Engineer: Which surface of the target does the binder cover?

Analyst: The starting nanobody lies across two helical stretches of a glyoxalase-like domain-containing protein from Gordonia amarae, a patch mixing charged side chains with alanines and leucine. Every verdict on binding here is a prediction from a modelled interface, with structures and outcomes alike computed rather than measured.

Engineer: The target sequence is: MLELTDPEQKIQADDVRRTAEFWSAALGLSVSEAGDGAAALFDERHTVRMTVYPEQVGRQTLSKDTPIELRAYDTQDVVAAVERLTALGAGPLVGDSYPAHPGHASLTDPAGNVVSIRSALPAKPQ

The starting nanobody, numbered sequentially rather than by an antibody scheme, is: QVQLQESGGGLVQPGGSLRLSCAASGSTSSIVAMGWYRQVPGKERELVATINRYGDLAFADSARGRFTISRGNAKNTVYLQMNNLKPEDTAVYYCWSYALGRRGGETWGQGTQVTVSS

Predicted complex (target, then binder):
């Protein structure tokens, strides 16, 4: 359905629990504490797919402007994903609004990290 | 598993109001968001209004200012108050919920028809 393109995504949040809950719901991942206030999100094979760190831990500089890249199957799945993620707590980018076409959308997670969703199928010619 | 039961649909004149109710039962402790989508025949379902466990609201642009969403006392019931209804609001309205966990995900009600016609 909706998948991370990176094998393991690292992000920061001021509210780690809220942000981890969002991504758990968005990607169907389980959540566990990972030490120092971080949360690890893992799949059914127990592979860690995402780690959510508290902001300013060790003064790490994870950019909120570097998109978290997601893949959807097709253009309709991108539209459905935008609606579902918004219902789960995603916000708009400044000046953007739902829906995005063709086959690409940008949102923010509850911590303000940029999320980019692209269809796996090629965009149709205009 | 989560089960959803909608009620409150019907026929109403333009400018009228309806209140939809949705009650969740079953494994409800892991529900993180609830709300309403609608579907006009031949079109995809679209979000109308949702509320998550943190109180964040989402509304379709067409619903903003006319519809409100609220939770019941037990947090397993949501209500959609629809005011100043227009013919373009005619659709089947589906209750929607999202739950965490391995057996979580989306759950849909069977839908309730709302018809706005003079």
């Amino acid at each position: 359905m909706l998948e991370l393109t990176d094998p393991e995504q690292k992000i920061q949040a001021d509210d780690v629990r809220r942000t981890a809950e969002f991504w758990s719901a968005a990607l169907g991942l389980s959540v566990s504490e990972a030490g120092d206030g971080a949360a690890a999100l893992f799949d059914e094979r127990h592979t860690v797919r995402m780690t959510v760190y508290p902001e300013q831990v060790g003064r790490q500089t994870l950019s909120k402007d570097t998109p978290i890249e997601l893949r959807a199957y097709d253009t309709q799945d991108v539209v459905a994903a935008v609606e579902r993620l918004t219902a789960l707590g995603a916000g708009p980018l400044v000046g953007d609004s739902y829906p995005a076409h063709p086959g690409h959308a940008s949102l923010t997670d509850p911590a303000g990290n940029v999320v980019s969703i692209r269809s796996a199928l090629p965009a149709k010619p205009q | 598993q989560v089960q959803l039961q909608e009620s409150g649909g019907g026929l109403v004149q333009p400018g009228g109001s309806l209140r939809l109710s949705c009650a969740a039962s079953g494994s409800t402790s892991s529900i993180v968001a609830m709300g309403w989508y609608r579907q006009v025949p031949g079109k995809e379902r679209e979000l109308v209004a949702t509320i998550n466990r943190y109180g964040d609201l989402a509304f379709a642009d067409s619903a903003r200012g006319r519809f409100t969403i609220s939770r019941g006392n037990a947090k397993n019931t949501v209500y959609l108050q629809m005011n100043n209804l227009k013919p373009e609001d005619t659709a089947v309205y589906y209750c929607w919920s999202y739950a965490l966990g391995r057996r979580g995900g989306e759950t849909w009600g069977q839908g309730t028809q709302v018809t706005v016609s003079s």

Will the target be bound less tightly after Y54R, in the binder's CDR2?

Analyst: Yes, far less tightly, by prediction. Y54 packs against target R18 and hydrogen-bonds to target E21, whereas the mutant has no reliable pose. Arginine could pair with E21, but it probably suffers from losing the ring and putting positive charge beside R18.

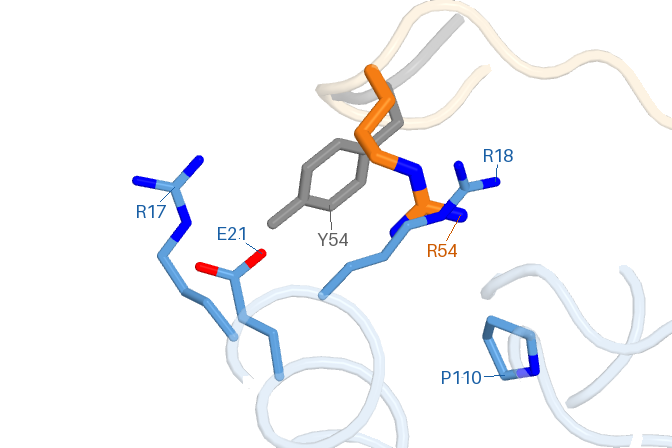
Y54R laid onto the baseline pose, with the old side chain gray, the new one orange, and target residues including R18 and E21 blue. In every panel, a dashed line is a polar contact in that particular model; the text counts only contacts that most of the models share.

Engineer: Would swapping the baseline for the Y54P, D56E mutant improve our hit?

Analyst: No, a large predicted setback, with no dependable pose. Proline cannot supply the tyrosine's hydrogen bond and constrains the loop. Binder D56 forms a salt bridge with target R18, and glutamate keeps the charge but lengthens the reach. Their effects cannot be separated here.

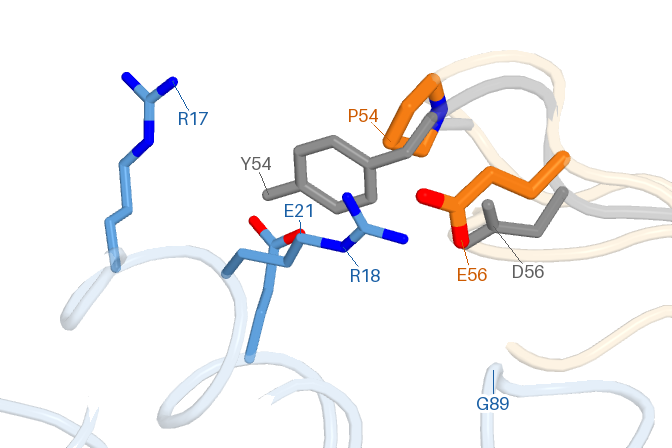
Y54P and D56E laid onto the baseline pose, near target R17, R18, E21 and G89.

Engineer: So if I introduce Y54G, does binding go down?

Analyst: Yes, it drops steeply in the prediction, and the pose becomes uncertain. Glycine leaves no side chain to meet target R18 or E21, suggesting that the tyrosine's contacts matter in themselves.

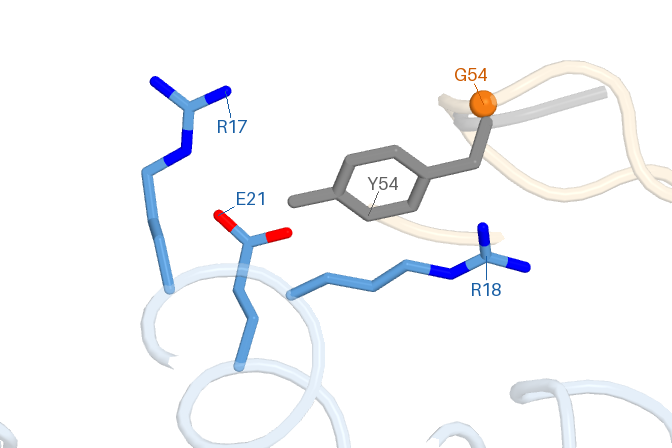
Y54G laid onto the baseline pose, near target R17, R18 and E21.

Engineer: Assume D56Y and, in CDR3, E106T are introduced. Is binding predicted to drop?

Analyst: Yes, sharply, with no trustworthy pose. Tyrosine gives up the charge that pairs with target R18, while binder E106 only grazes target R84. The lost salt bridge is the likelier cause, though this pair cannot establish that.

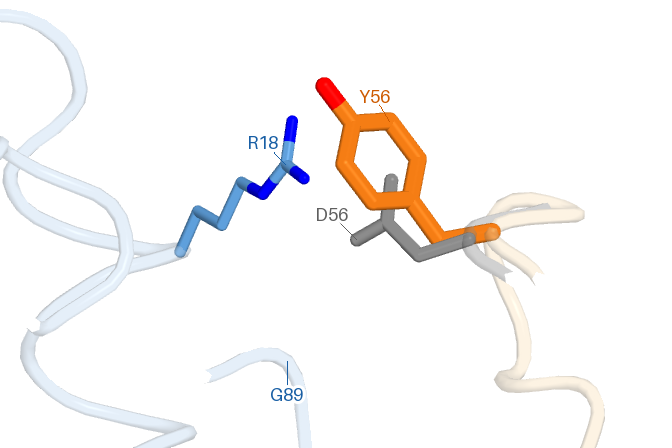
D56Y laid onto the baseline pose, near target R18 and G89.

Engineer: Is the T50L mutant, in CDR2, an improvement over the baseline?

Analyst: No, it is predicted to be a big step backward. Binder T50 rests against target A87, and the mutant finds no settled pose. Leucine is hydrophobic like alanine, but may be too bulky for such a close fit.

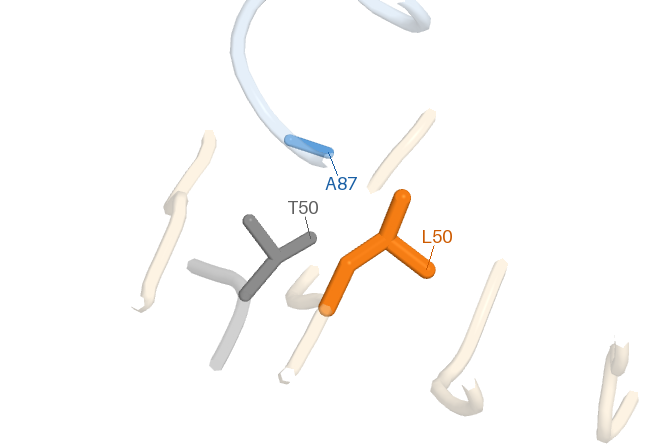
T50L beside target A87.

Engineer: How is binding affected by Y54Q?

Analyst: Negatively, in the prediction, though less severely than by arginine or glycine. Glutamine might still hydrogen-bond to target E21, but lacks a flat ring to lay against R18. The pose is unreliable, so that remains an inference.

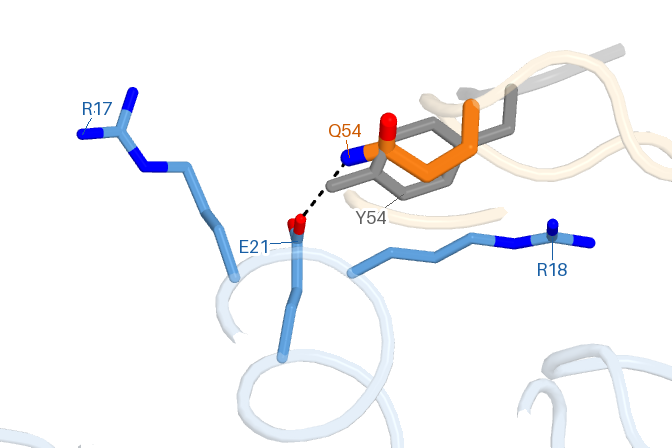
Y54Q near target R17, R18 and E21.

Engineer: Will the target be bound less tightly after A58P, in CDR2?

Analyst: Yes, much less tightly is the expectation. Binder A58 packs against target T86, and the mutant cannot be placed with confidence. Proline removes a backbone NH and restricts the chain, which may distort this edge of CDR2.

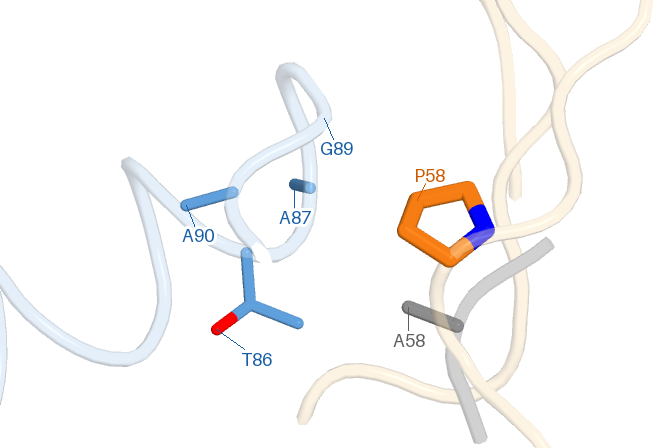
A58P near target T86, A87, G89 and A90.

Engineer: Would swapping the baseline for T50D improve our hit?

Analyst: No, a major predicted setback, again without a credible pose. Aspartate would put a charge against the methyl group of target A87, near acidic E83. Together with leucine, this suggests the position needs something both compact and uncharged.

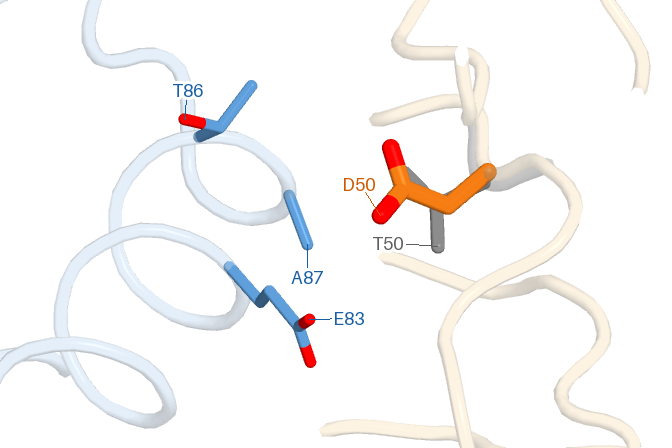
T50D near target E83, T86 and A87.

Engineer: So if I introduce D56N, does binding go down?

Analyst: Yes, predicted binding falls a long way, and no firm pose emerges. Asparagine nearly matches aspartate in shape but is neutral, which points to the salt bridge with target R18 as important. Charge may not suffice, since glutamate appears only in a poorly performing double mutant.

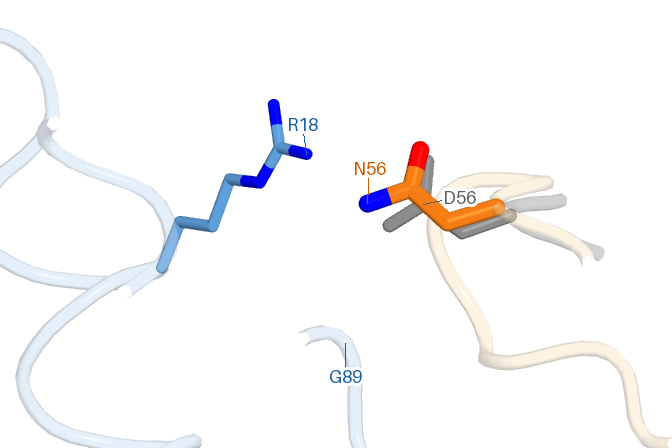
D56N near target R18 and G89.

Engineer: Assume R53Y is introduced in CDR2. Is binding predicted to drop?

Analyst: Yes, heavily, leaving the pose in doubt. Binder R53 forms a salt bridge with target E21, which neutral tyrosine cannot replace. CDR2 seems to read the target's R18 and E21 with a complementary pair of charges.

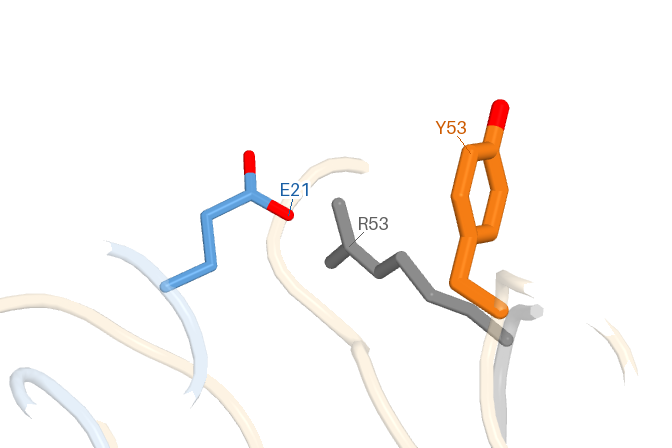
R53Y beside target E21.

Engineer: Is the Y98W mutant, in CDR3, an improvement over the baseline?

Analyst: Yes, a predicted improvement, and it becomes the baseline. Y98 hydrogen-bonds to target R84 and the backbone of A25, and packs against A25, R84 and L88. Tryptophan keeps the backbone bond and the packing on R84 and L88, but loses the other contacts. The contacts alone do not explain the gain, though the broader ring may cover this patch better.

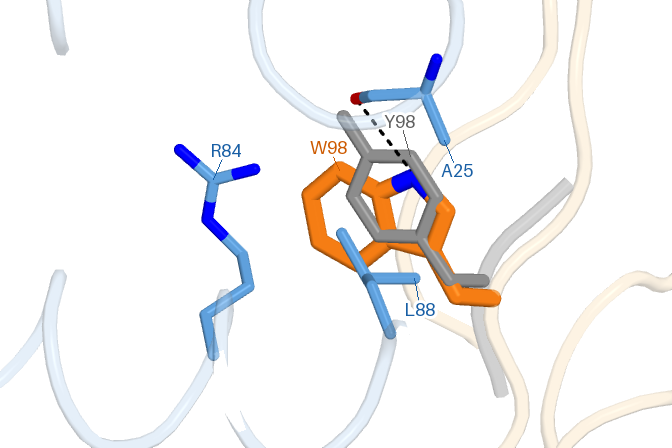
Y98W among target A25, R84 and L88.

Engineer: How is binding affected by W98Y with G104D, both in CDR3?

Analyst: It isn't, really: the prediction is about level, so the W98 baseline stays. Tyrosine regains its hydrogen bond to target R84 and its packing on A25. Binder position 104 makes no lasting target contact as either residue. Aspartate might offset the reversion indirectly, but the contacts do not show how.

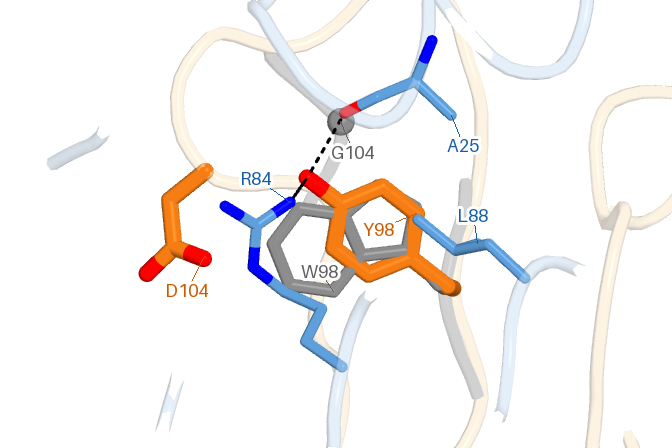
W98Y and G104D, with target A25, R84 and L88.

Engineer: Will the target be bound less tightly after L100M, in CDR3?

Analyst: No, far more tightly, by prediction, and M100 joins W98 in the baseline. Leucine in the W98 design packs against target S24 and A25. Methionine also reaches E21, and the backbone of binder G101 gains a hydrogen bond to S24. The longer, unbranched side chain probably lets the loop settle along the helix.

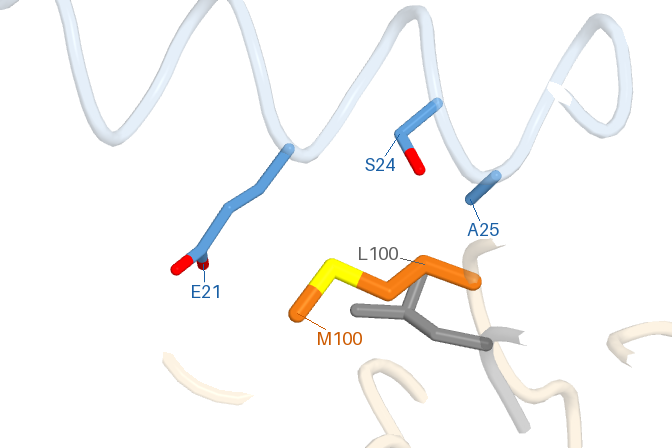
L100M against target E21, S24 and A25.

Engineer: Would swapping this baseline for its Y54R mutant improve our hit?

Analyst: No, it is again a large predicted setback with no reliable pose. The CDR3 changes apparently cannot make up for replacing the tyrosine that packs on target R18 and bonds to E21.

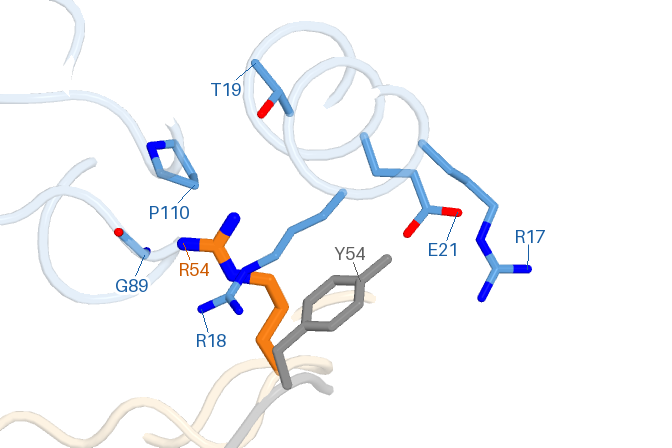
Y54R laid onto the baseline pose, near target residues including R17, R18 and E21.

Engineer: So if I introduce N52S in CDR2, does binding go down?

Analyst: Yes, it drops sharply in the prediction, and the pose is uncertain. Binder N52 hydrogen-bonds to the backbone of target L88. Serine may be too short to keep that bond and too small to offer packing instead.

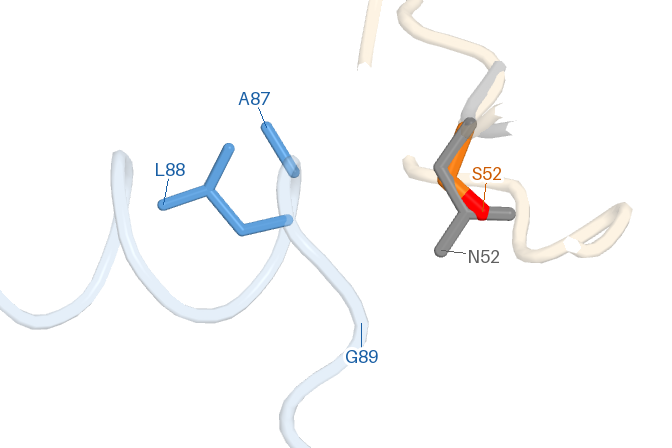
N52S near target A87, L88 and G89.

Engineer: Assume N52T and, in CDR3, R102Q are introduced. Is binding predicted to drop?

Analyst: No, it is predicted to rise, and both mutations are kept. T52 trades the hydrogen bond for packing on target L88, plausibly through the methyl group that serine lacks. Binder R102 packs only on target E44. Q102 packs on L29, S30 and E44, and hydrogen-bonds to S30 and the backbones of F42 and D43, a setting suited to an amide that both donates and accepts. Binder Y54 also gains packing on E21. Neither mutation appears alone, so the credit cannot be divided.

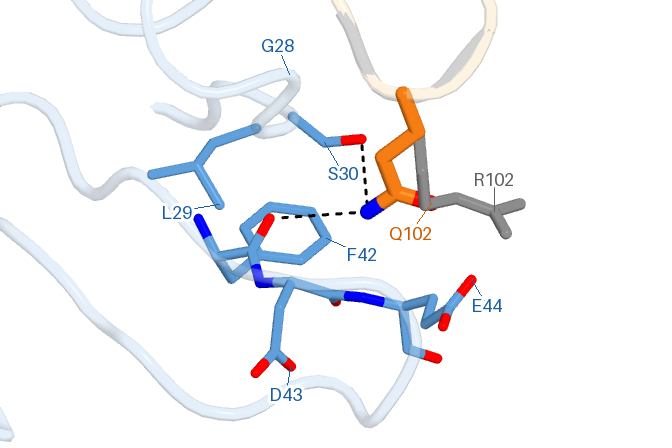
R102Q among target G28, L29, S30, F42, D43 and E44.

Engineer: Which design is best overall?

Analyst: That double mutant, carrying N52T, Y98W, L100M and R102Q relative to the start. It has a confidently modelled interface and is predicted to bind far better than the starting nanobody.

Its sequence is: QVQLQESGGGLVQPGGSLRLSCAASGSTSSIVAMGWYRQVPGKERELVATITRYGDLAFADSARGRFTISRGNAKNTVYLQMNNLKPEDTAVYYCWSWAMGQRGGETWGQGTQVTVSS

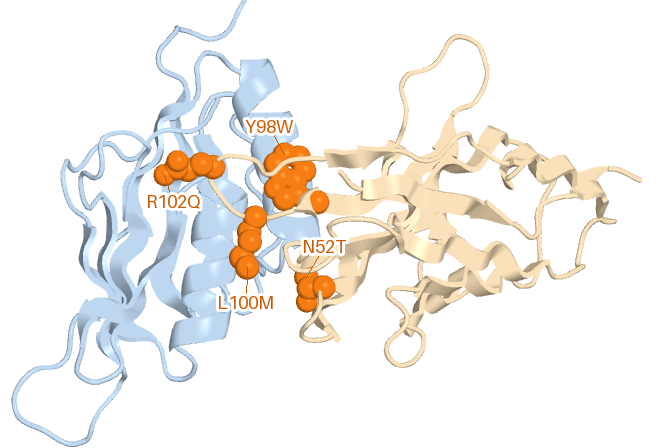
The final complex, with the target pale blue, the binder pale orange, and side chains that differ from the start as orange spheres.

Engineer: What does this target want from a binder?

Analyst: The predictions favor a CDR2 that matches the target's R18 and E21, with positive R53, negative D56 and aromatic, hydrogen-bonding Y54. Against target T86 and A87 they favor compact, uncharged A58 and T50. Binder position 52 appears to need a hold on target L88, through asparagine's hydrogen bond or, alongside Q102, threonine's packing.

In CDR3, they favor a broad aromatic at 98 over target R84 and L88, flexible methionine at 100 along E21, S24 and A25, and, together with T52, glutamine at 102 reaching S30, F42 and D43. They argue against neutralizing either salt bridge, replacing Y54, adding bulk or charge at 50, or placing serine at 52 or proline at 58.